Mutating a minibinder against a Halorhodospira host attachment protein

The target is a host attachment protein from Halorhodospira, or possibly one domain of it. Its site combines an exposed strand with neighbouring helices and loops. Every effect on binding here is a computational judgement of a predicted structure, and neither structures nor outcomes are measured.

Target sequence: MSKVWVVAADAARARVFSTEHRSGQSLQEVETWVNPELRIPAHELVTDRPGRIAESAGGGRHAMDPPTDVKEVESDRFARELVRWLEQAHQQRRFEHLVVAAAPHFLGQFRHHLGTGLKAAISHEVDKDVCHLERPEQVRKHLPDFLY

Starting binder, 94 residues: DEIYEFRVHVPNRGRGEPPYVRISRLGRRGDDDIDEDERARVIDEVIDSVTREALRSSADSDARLVVFYFRVRLFERGGRLRYEYSFRRLRDER

The binder's second strand pairs with target residues Val30 to Val34, while its first helix reaches target Arg13, Arg39 and Arg135. Mutated residues always belong to the binder, and the partners they touch belong to the target.

Round 1 puts aspartate in place of Tyr20, leucine in place of Arg25 and glutamine in place of Ala40. Tyr20 lies against Trp33, Asn35, Arg77, Phe78 and Glu81, Arg25 makes a salt bridge with Glu29, and Ala40 touches Glu134. Predicted binding is far weaker. The binder shifts, Asp20 pairs with Arg77 but covers less surface, and Leu25 loses backbone pairing with Val30. Lost packing is plausible, though no mutation can be singled out.

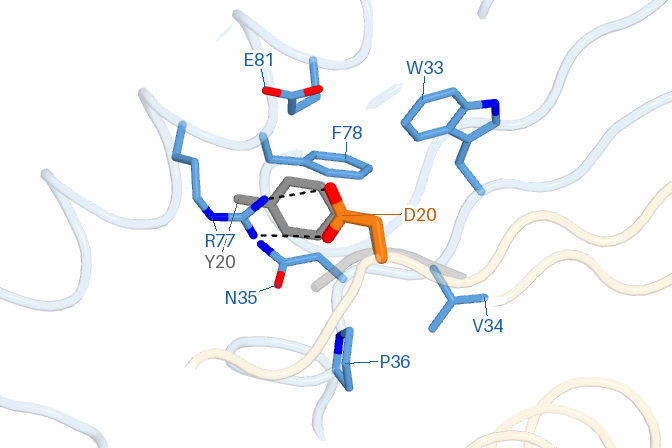
Aspartate in place of Tyr20 near target Trp33, Arg77 and Phe78, with the old side chain gray, the new one orange and target residues blue. In every panel, a dashed line is a polar contact in that particular model; only those that persist from model to model count as bonds in the text.

Round 2 tries lysine in place of Val21, whose backbone hydrogen-bonds to Val34. The variant is expected to be a much weaker binder. It has no reliable modelled position on the target, perhaps because a long, charged side chain disturbs the strand pairing.

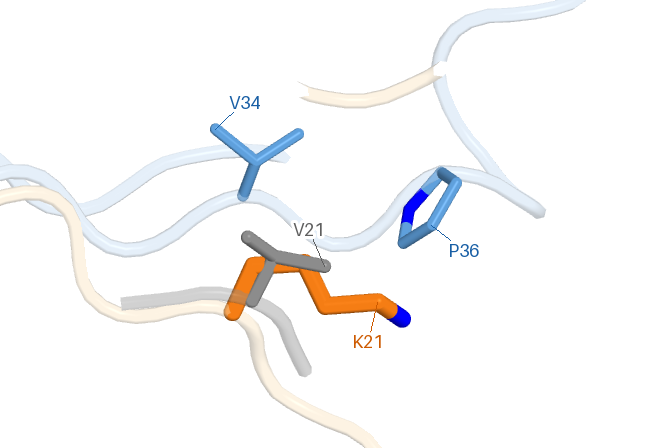
Lysine in place of Val21, overlaid beside target Val34 and Pro36.

Round 3 combines valine in place of Ile23, alanine in place of Glu36 and valine in place of Arg41. Ile23 pairs with the Thr32 backbone, Glu36 rests on Arg135, and Arg41 grazes Glu134. The modelled interaction gets far weaker. Strand pairing survives and Val41 meets Glu134, while Ala36 hardly reaches Arg135. These modest changes leave the large drop unexplained.

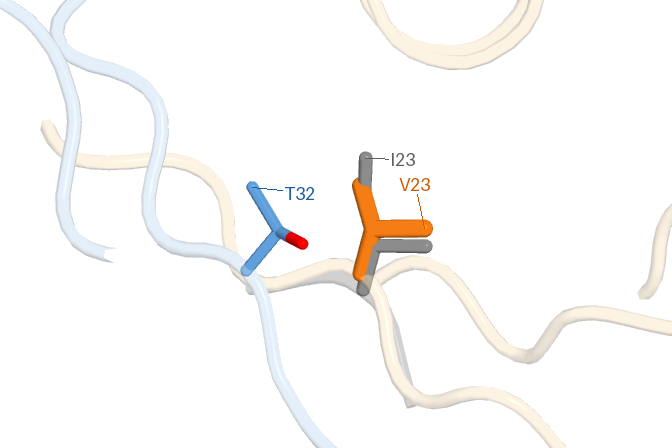
Valine in place of Ile23, beside target Thr32.

Round 4 places glutamate in place of Arg80, a fourth-strand residue with no lasting target contact. This is predicted to stabilize the complex, and it becomes the running best. Glu80 also stays clear of the target, but binder Glu17 gains a salt bridge with Arg77, binder Arg22 meets Trp85, and binder Pro18 leaves Glu81. The effect is presumably indirect.

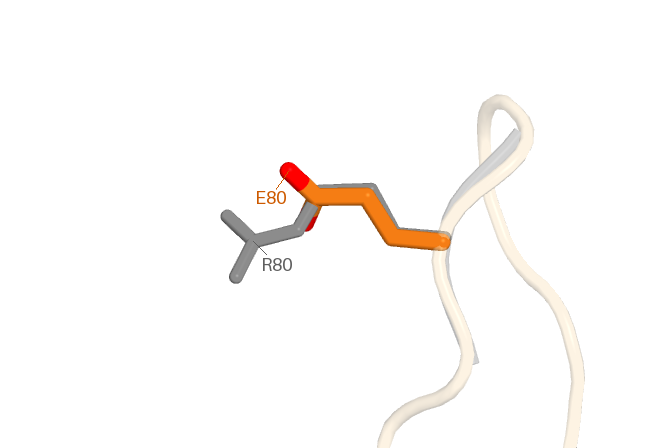
Glutamate in place of Arg80, with no target residue near enough to draw.

Round 5 tests phenylalanine in place of Ala40, which touches Glu134 from the first helix. Predicted binding is about the same, and Ala40 stays. The ring extends to Arg135 and Pro136, so this loop seems to accept bulk without rewarding it.

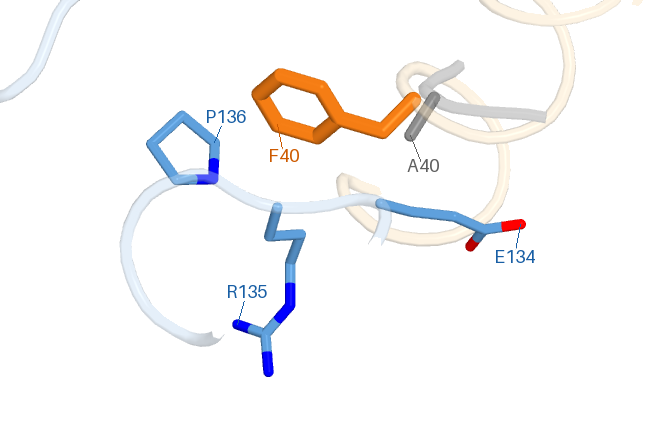
Phenylalanine in place of Ala40, with target Glu134, Arg135 and Pro136.

Round 6 brings leucine in place of Pro18, arginine in place of Ala59 and valine in place of Leu65. Of these, only Pro18 has a steady contact, with Pro36. The design ranks far worse. The binder moves, Leu18 meets Glu37 and Glu74, and binder Glu17 loses its bridge to Arg77. Positions 59 and 65 remain off the interface and might act through the fold, but the effects cannot be separated.

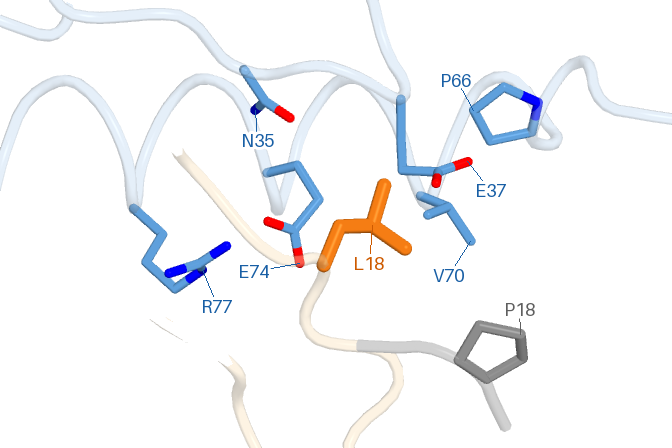
Leucine in place of Pro18, near target Glu37, Glu74 and Arg77.

Round 7 has arginine in place of Pro18, the loop residue resting on Pro36. The mutation is predicted to destabilize the complex severely. No dependable docked arrangement emerges, so contacts offer no explanation, though a long, charged side chain may fit poorly here.

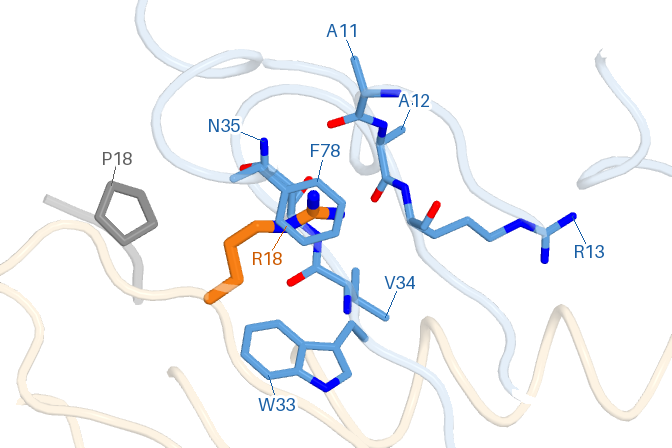
Arginine in place of Pro18, overlaid near target Trp33, Val34 and Asn35.

Round 8 tries valine in place of Arg25, which lies along Glu29 and Val30 and bridges to the former. Predicted binding is much weaker. The binder shifts, and Val25 keeps only the backbone hydrogen bond to Val30. It is probably too short to cover this stretch of strand.

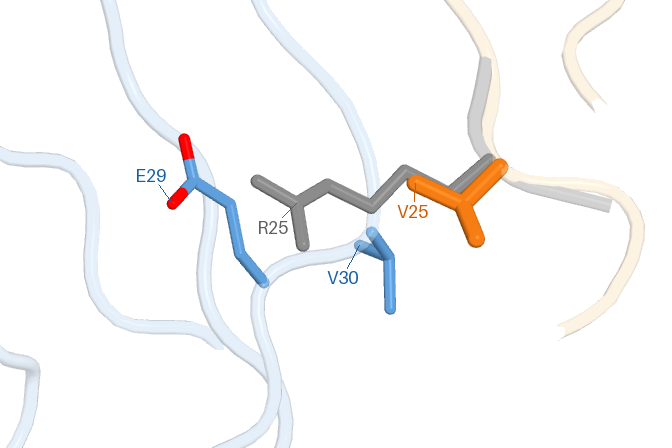
Valine in place of Arg25, beside target Glu29 and Val30.

Round 9 puts tryptophan in place of Arg25, the same partner of Glu29 and Val30. The modelled interaction gets stronger, making this the running best. Trp25 spreads across Glu29, Val30 and Glu31, keeps the backbone pairing and adds a hydrogen bond to Thr32. Valine and tryptophan both give up the salt bridge, so reach and surface coverage appear to matter more than charge.

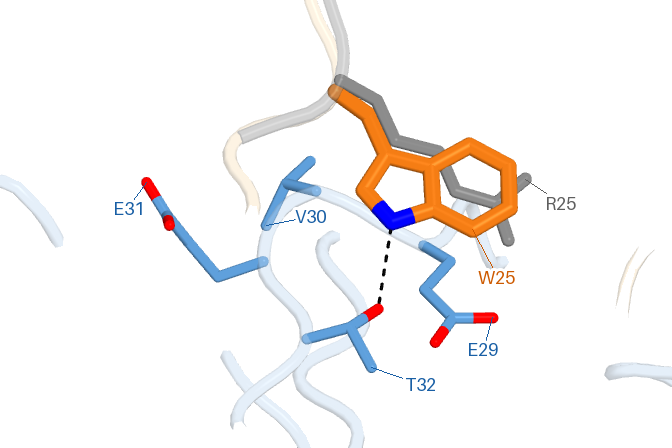
Tryptophan in place of Arg25, along target Glu29, Val30, Glu31 and Thr32.

Round 10 tests tyrosine in place of Ser24, which hydrogen-bonds to Glu31. This design is expected to be a far weaker binder. Tyr24 leans on Glu31 without that bond, the binder is displaced, and binder Tyr20 leaves Arg77. The ring may be too bulky for the position.

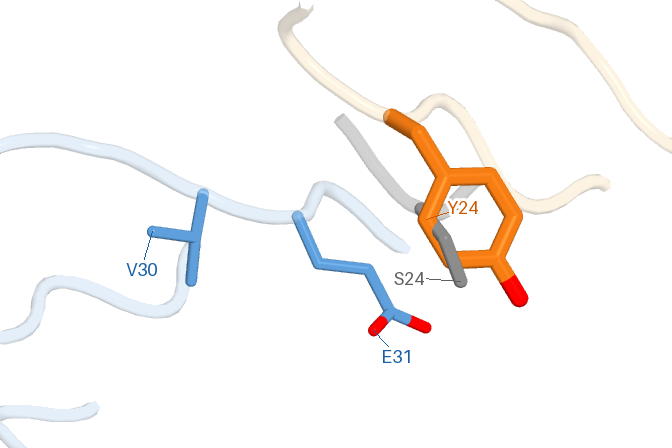
Tyrosine in place of Ser24, near target Val30 and Glu31.

Round 11 uses isoleucine in place of Leu55, a helix residue against Pro36. It ranks about level and is not kept. Ile55 makes the same contact, suggesting that either hydrophobic shape serves.

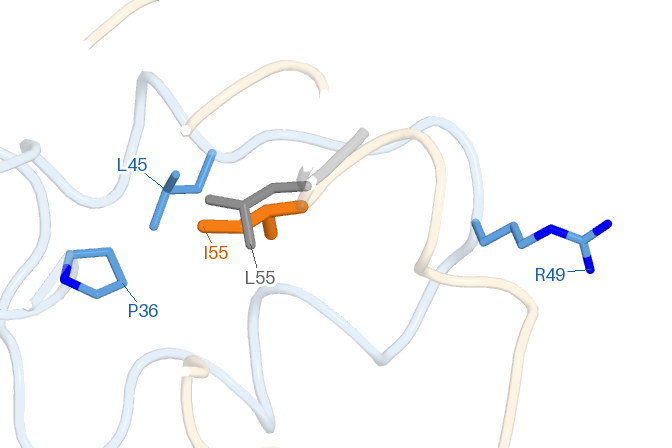
Isoleucine in place of Leu55, near target Pro36 and Leu45.

Round 12 combines leucine in place of Pro11, leucine in place of Pro18 and tryptophan in place of Tyr20. Pro11 has no steady partner, Pro18 now just brushes Glu37, and Tyr20 covers the patch around Trp33 and Phe78. Predicted binding is stronger, and all three mutations enter the running best. Leu11 reaches Trp33, while Leu18 nestles against Pro36, Glu37 and Leu45 and hydrogen-bonds to Glu37 through the backbone. Trp20 keeps the tyrosine's packing without its hydrogen bonds. Added hydrophobic contact probably helps, but the credit is shared, and Leu18 also featured in the poorly ranked round 6.

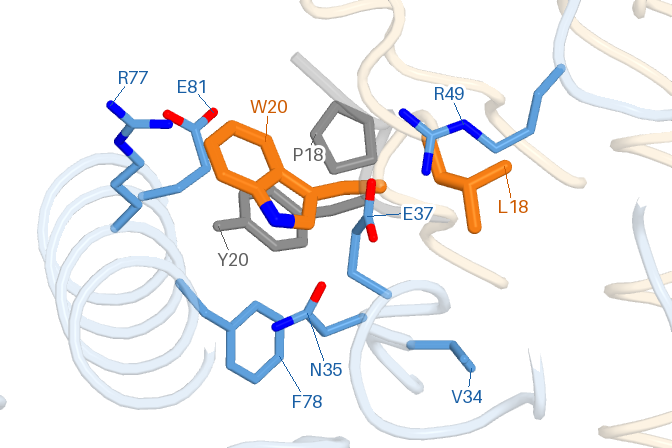
Tryptophan in place of Tyr20 and leucine in place of Pro18, near target Asn35, Glu37, Arg77 and Phe78.

Round 13 introduces tyrosine in place of Pro19, valine in place of Glu36 and glutamine in place of Arg52. The first two only skim Pro36 and Arg135 respectively, whereas Arg52 lies on Ile40 and Leu45 and bridges to Glu44. The modelled interaction gets weaker. Gln52 holds none of those contacts, and binder Leu11 leaves Trp33. Losing the arginine is a likely cause, though it is not tested alone.

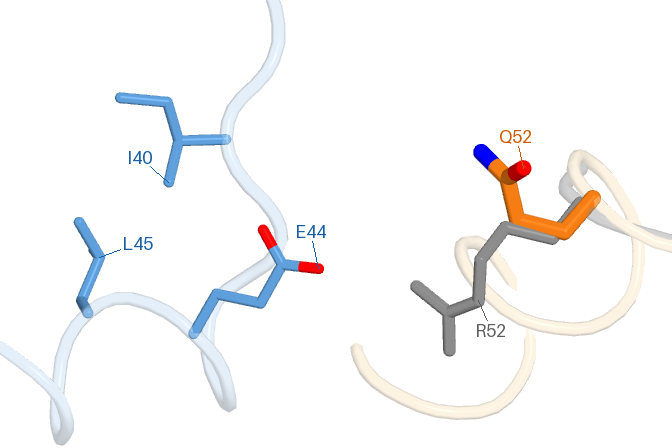
Glutamine in place of Arg52, near target Ile40, Glu44 and Leu45.

Round 14 tries glutamine in place of Asp44, which bridges to Arg13 and Arg39 but sits near the like-charged Glu134. Predicted binding is essentially unchanged, and Asp44 remains. Gln44 hydrogen-bonds to Arg13, and relief from repulsion may offset the lost salt bridges.

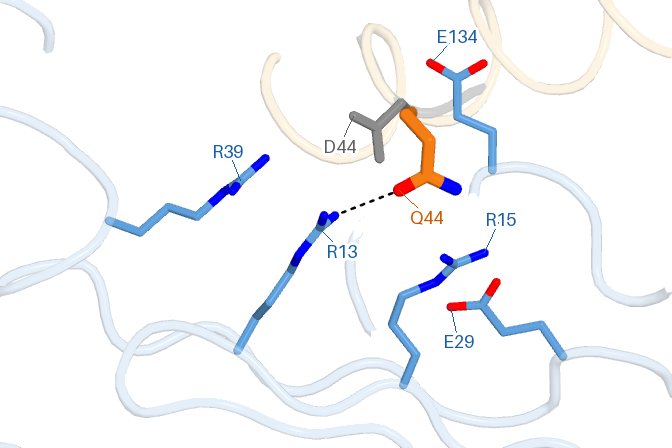
Glutamine in place of Asp44, with target Arg13, Arg39 and Glu134.

Round 15 revisits isoleucine in place of Leu55, which now touches Leu45 as well as Pro36. The modelled interaction holds about steady, so leucine is retained. Ile55 keeps both contacts, again suggesting tolerance for either shape.

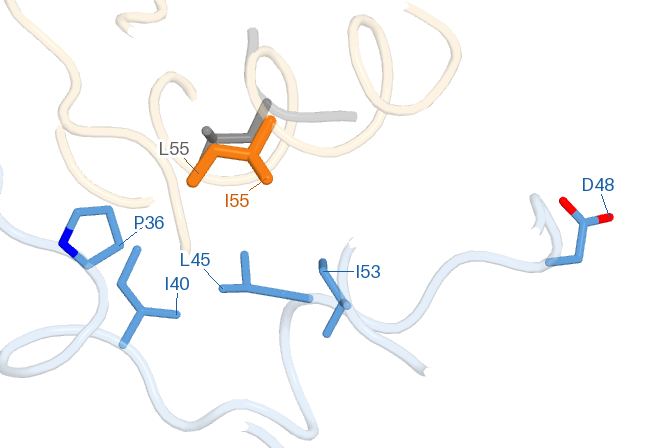
Isoleucine in place of Leu55, with target Pro36, Ile40 and Leu45.

Round 16 sets arginine in place of Glu17, alanine in place of Leu18 and phenylalanine in place of Trp20. Glu17 bridges to Arg77 close to Glu74, Leu18 contacts Pro36, Glu37 and Leu45, and Trp20 fills the patch around Phe78. The design ranks about the same and is not adopted. Phe20 preserves the packing, Ala18 touches only Glu37, and Arg17 lies against the like-charged Arg77. The contacts do not explain why these losses cost so little.

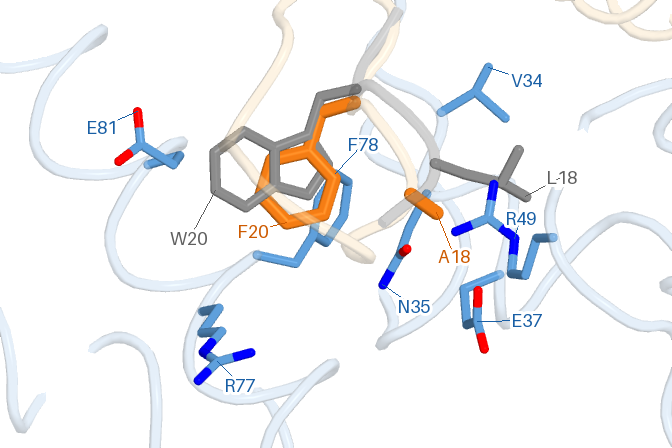
Phenylalanine in place of Trp20 and alanine in place of Leu18, near target Asn35, Glu37, Arg77 and Phe78.

The overall best is the round 12 design, carrying Leu11, Leu18, Trp20, Trp25 and Glu80. It ranks far better than the start, with a confidently predicted interface.

Final binder: DEIYEFRVHVLNRGRGELPWVRISWLGRRGDDDIDEDERARVIDEVIDSVTREALRSSADSDARLVVFYFRVRLFERGGELRYEYSFRRLRDER

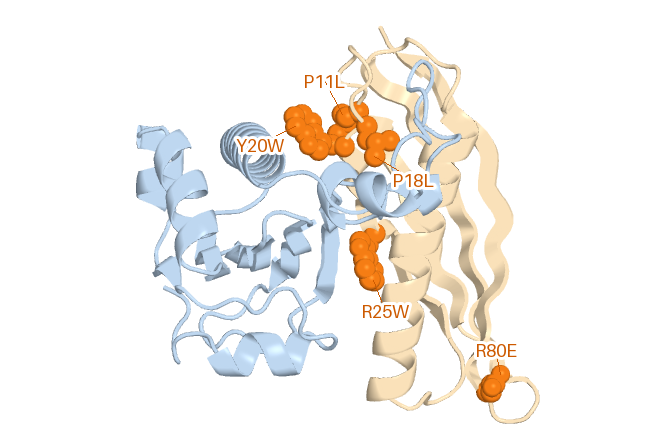
The final complex, with the target pale blue, the binder pale orange and side chains that differ from the start as orange spheres.

The predictions favor a binder that pairs Val21, Ile23 and Trp25 with the backbone of target Val34, Thr32 and Val30. Along that strand they favor an aromatic ring at position 20 against target Trp33 and Phe78, a small polar residue at 24 for target Glu31, and a broad side chain at 25. Leucines at 11 and 18 belong to the best combination, without proven individual value, and glutamate at 80 helps from outside the interface.

On the binder's helix, the predictions support keeping Arg52 near target Glu44 and leucine or isoleucine at 55 against target Pro36 and Leu45. Acidic residues at 37, 44 and 48 face target arginines, although 44 also accepts glutamine. The choices to avoid are arginine at 18, lysine at 21, tyrosine at 24, valine at 25 and, less certainly, aspartate at 20.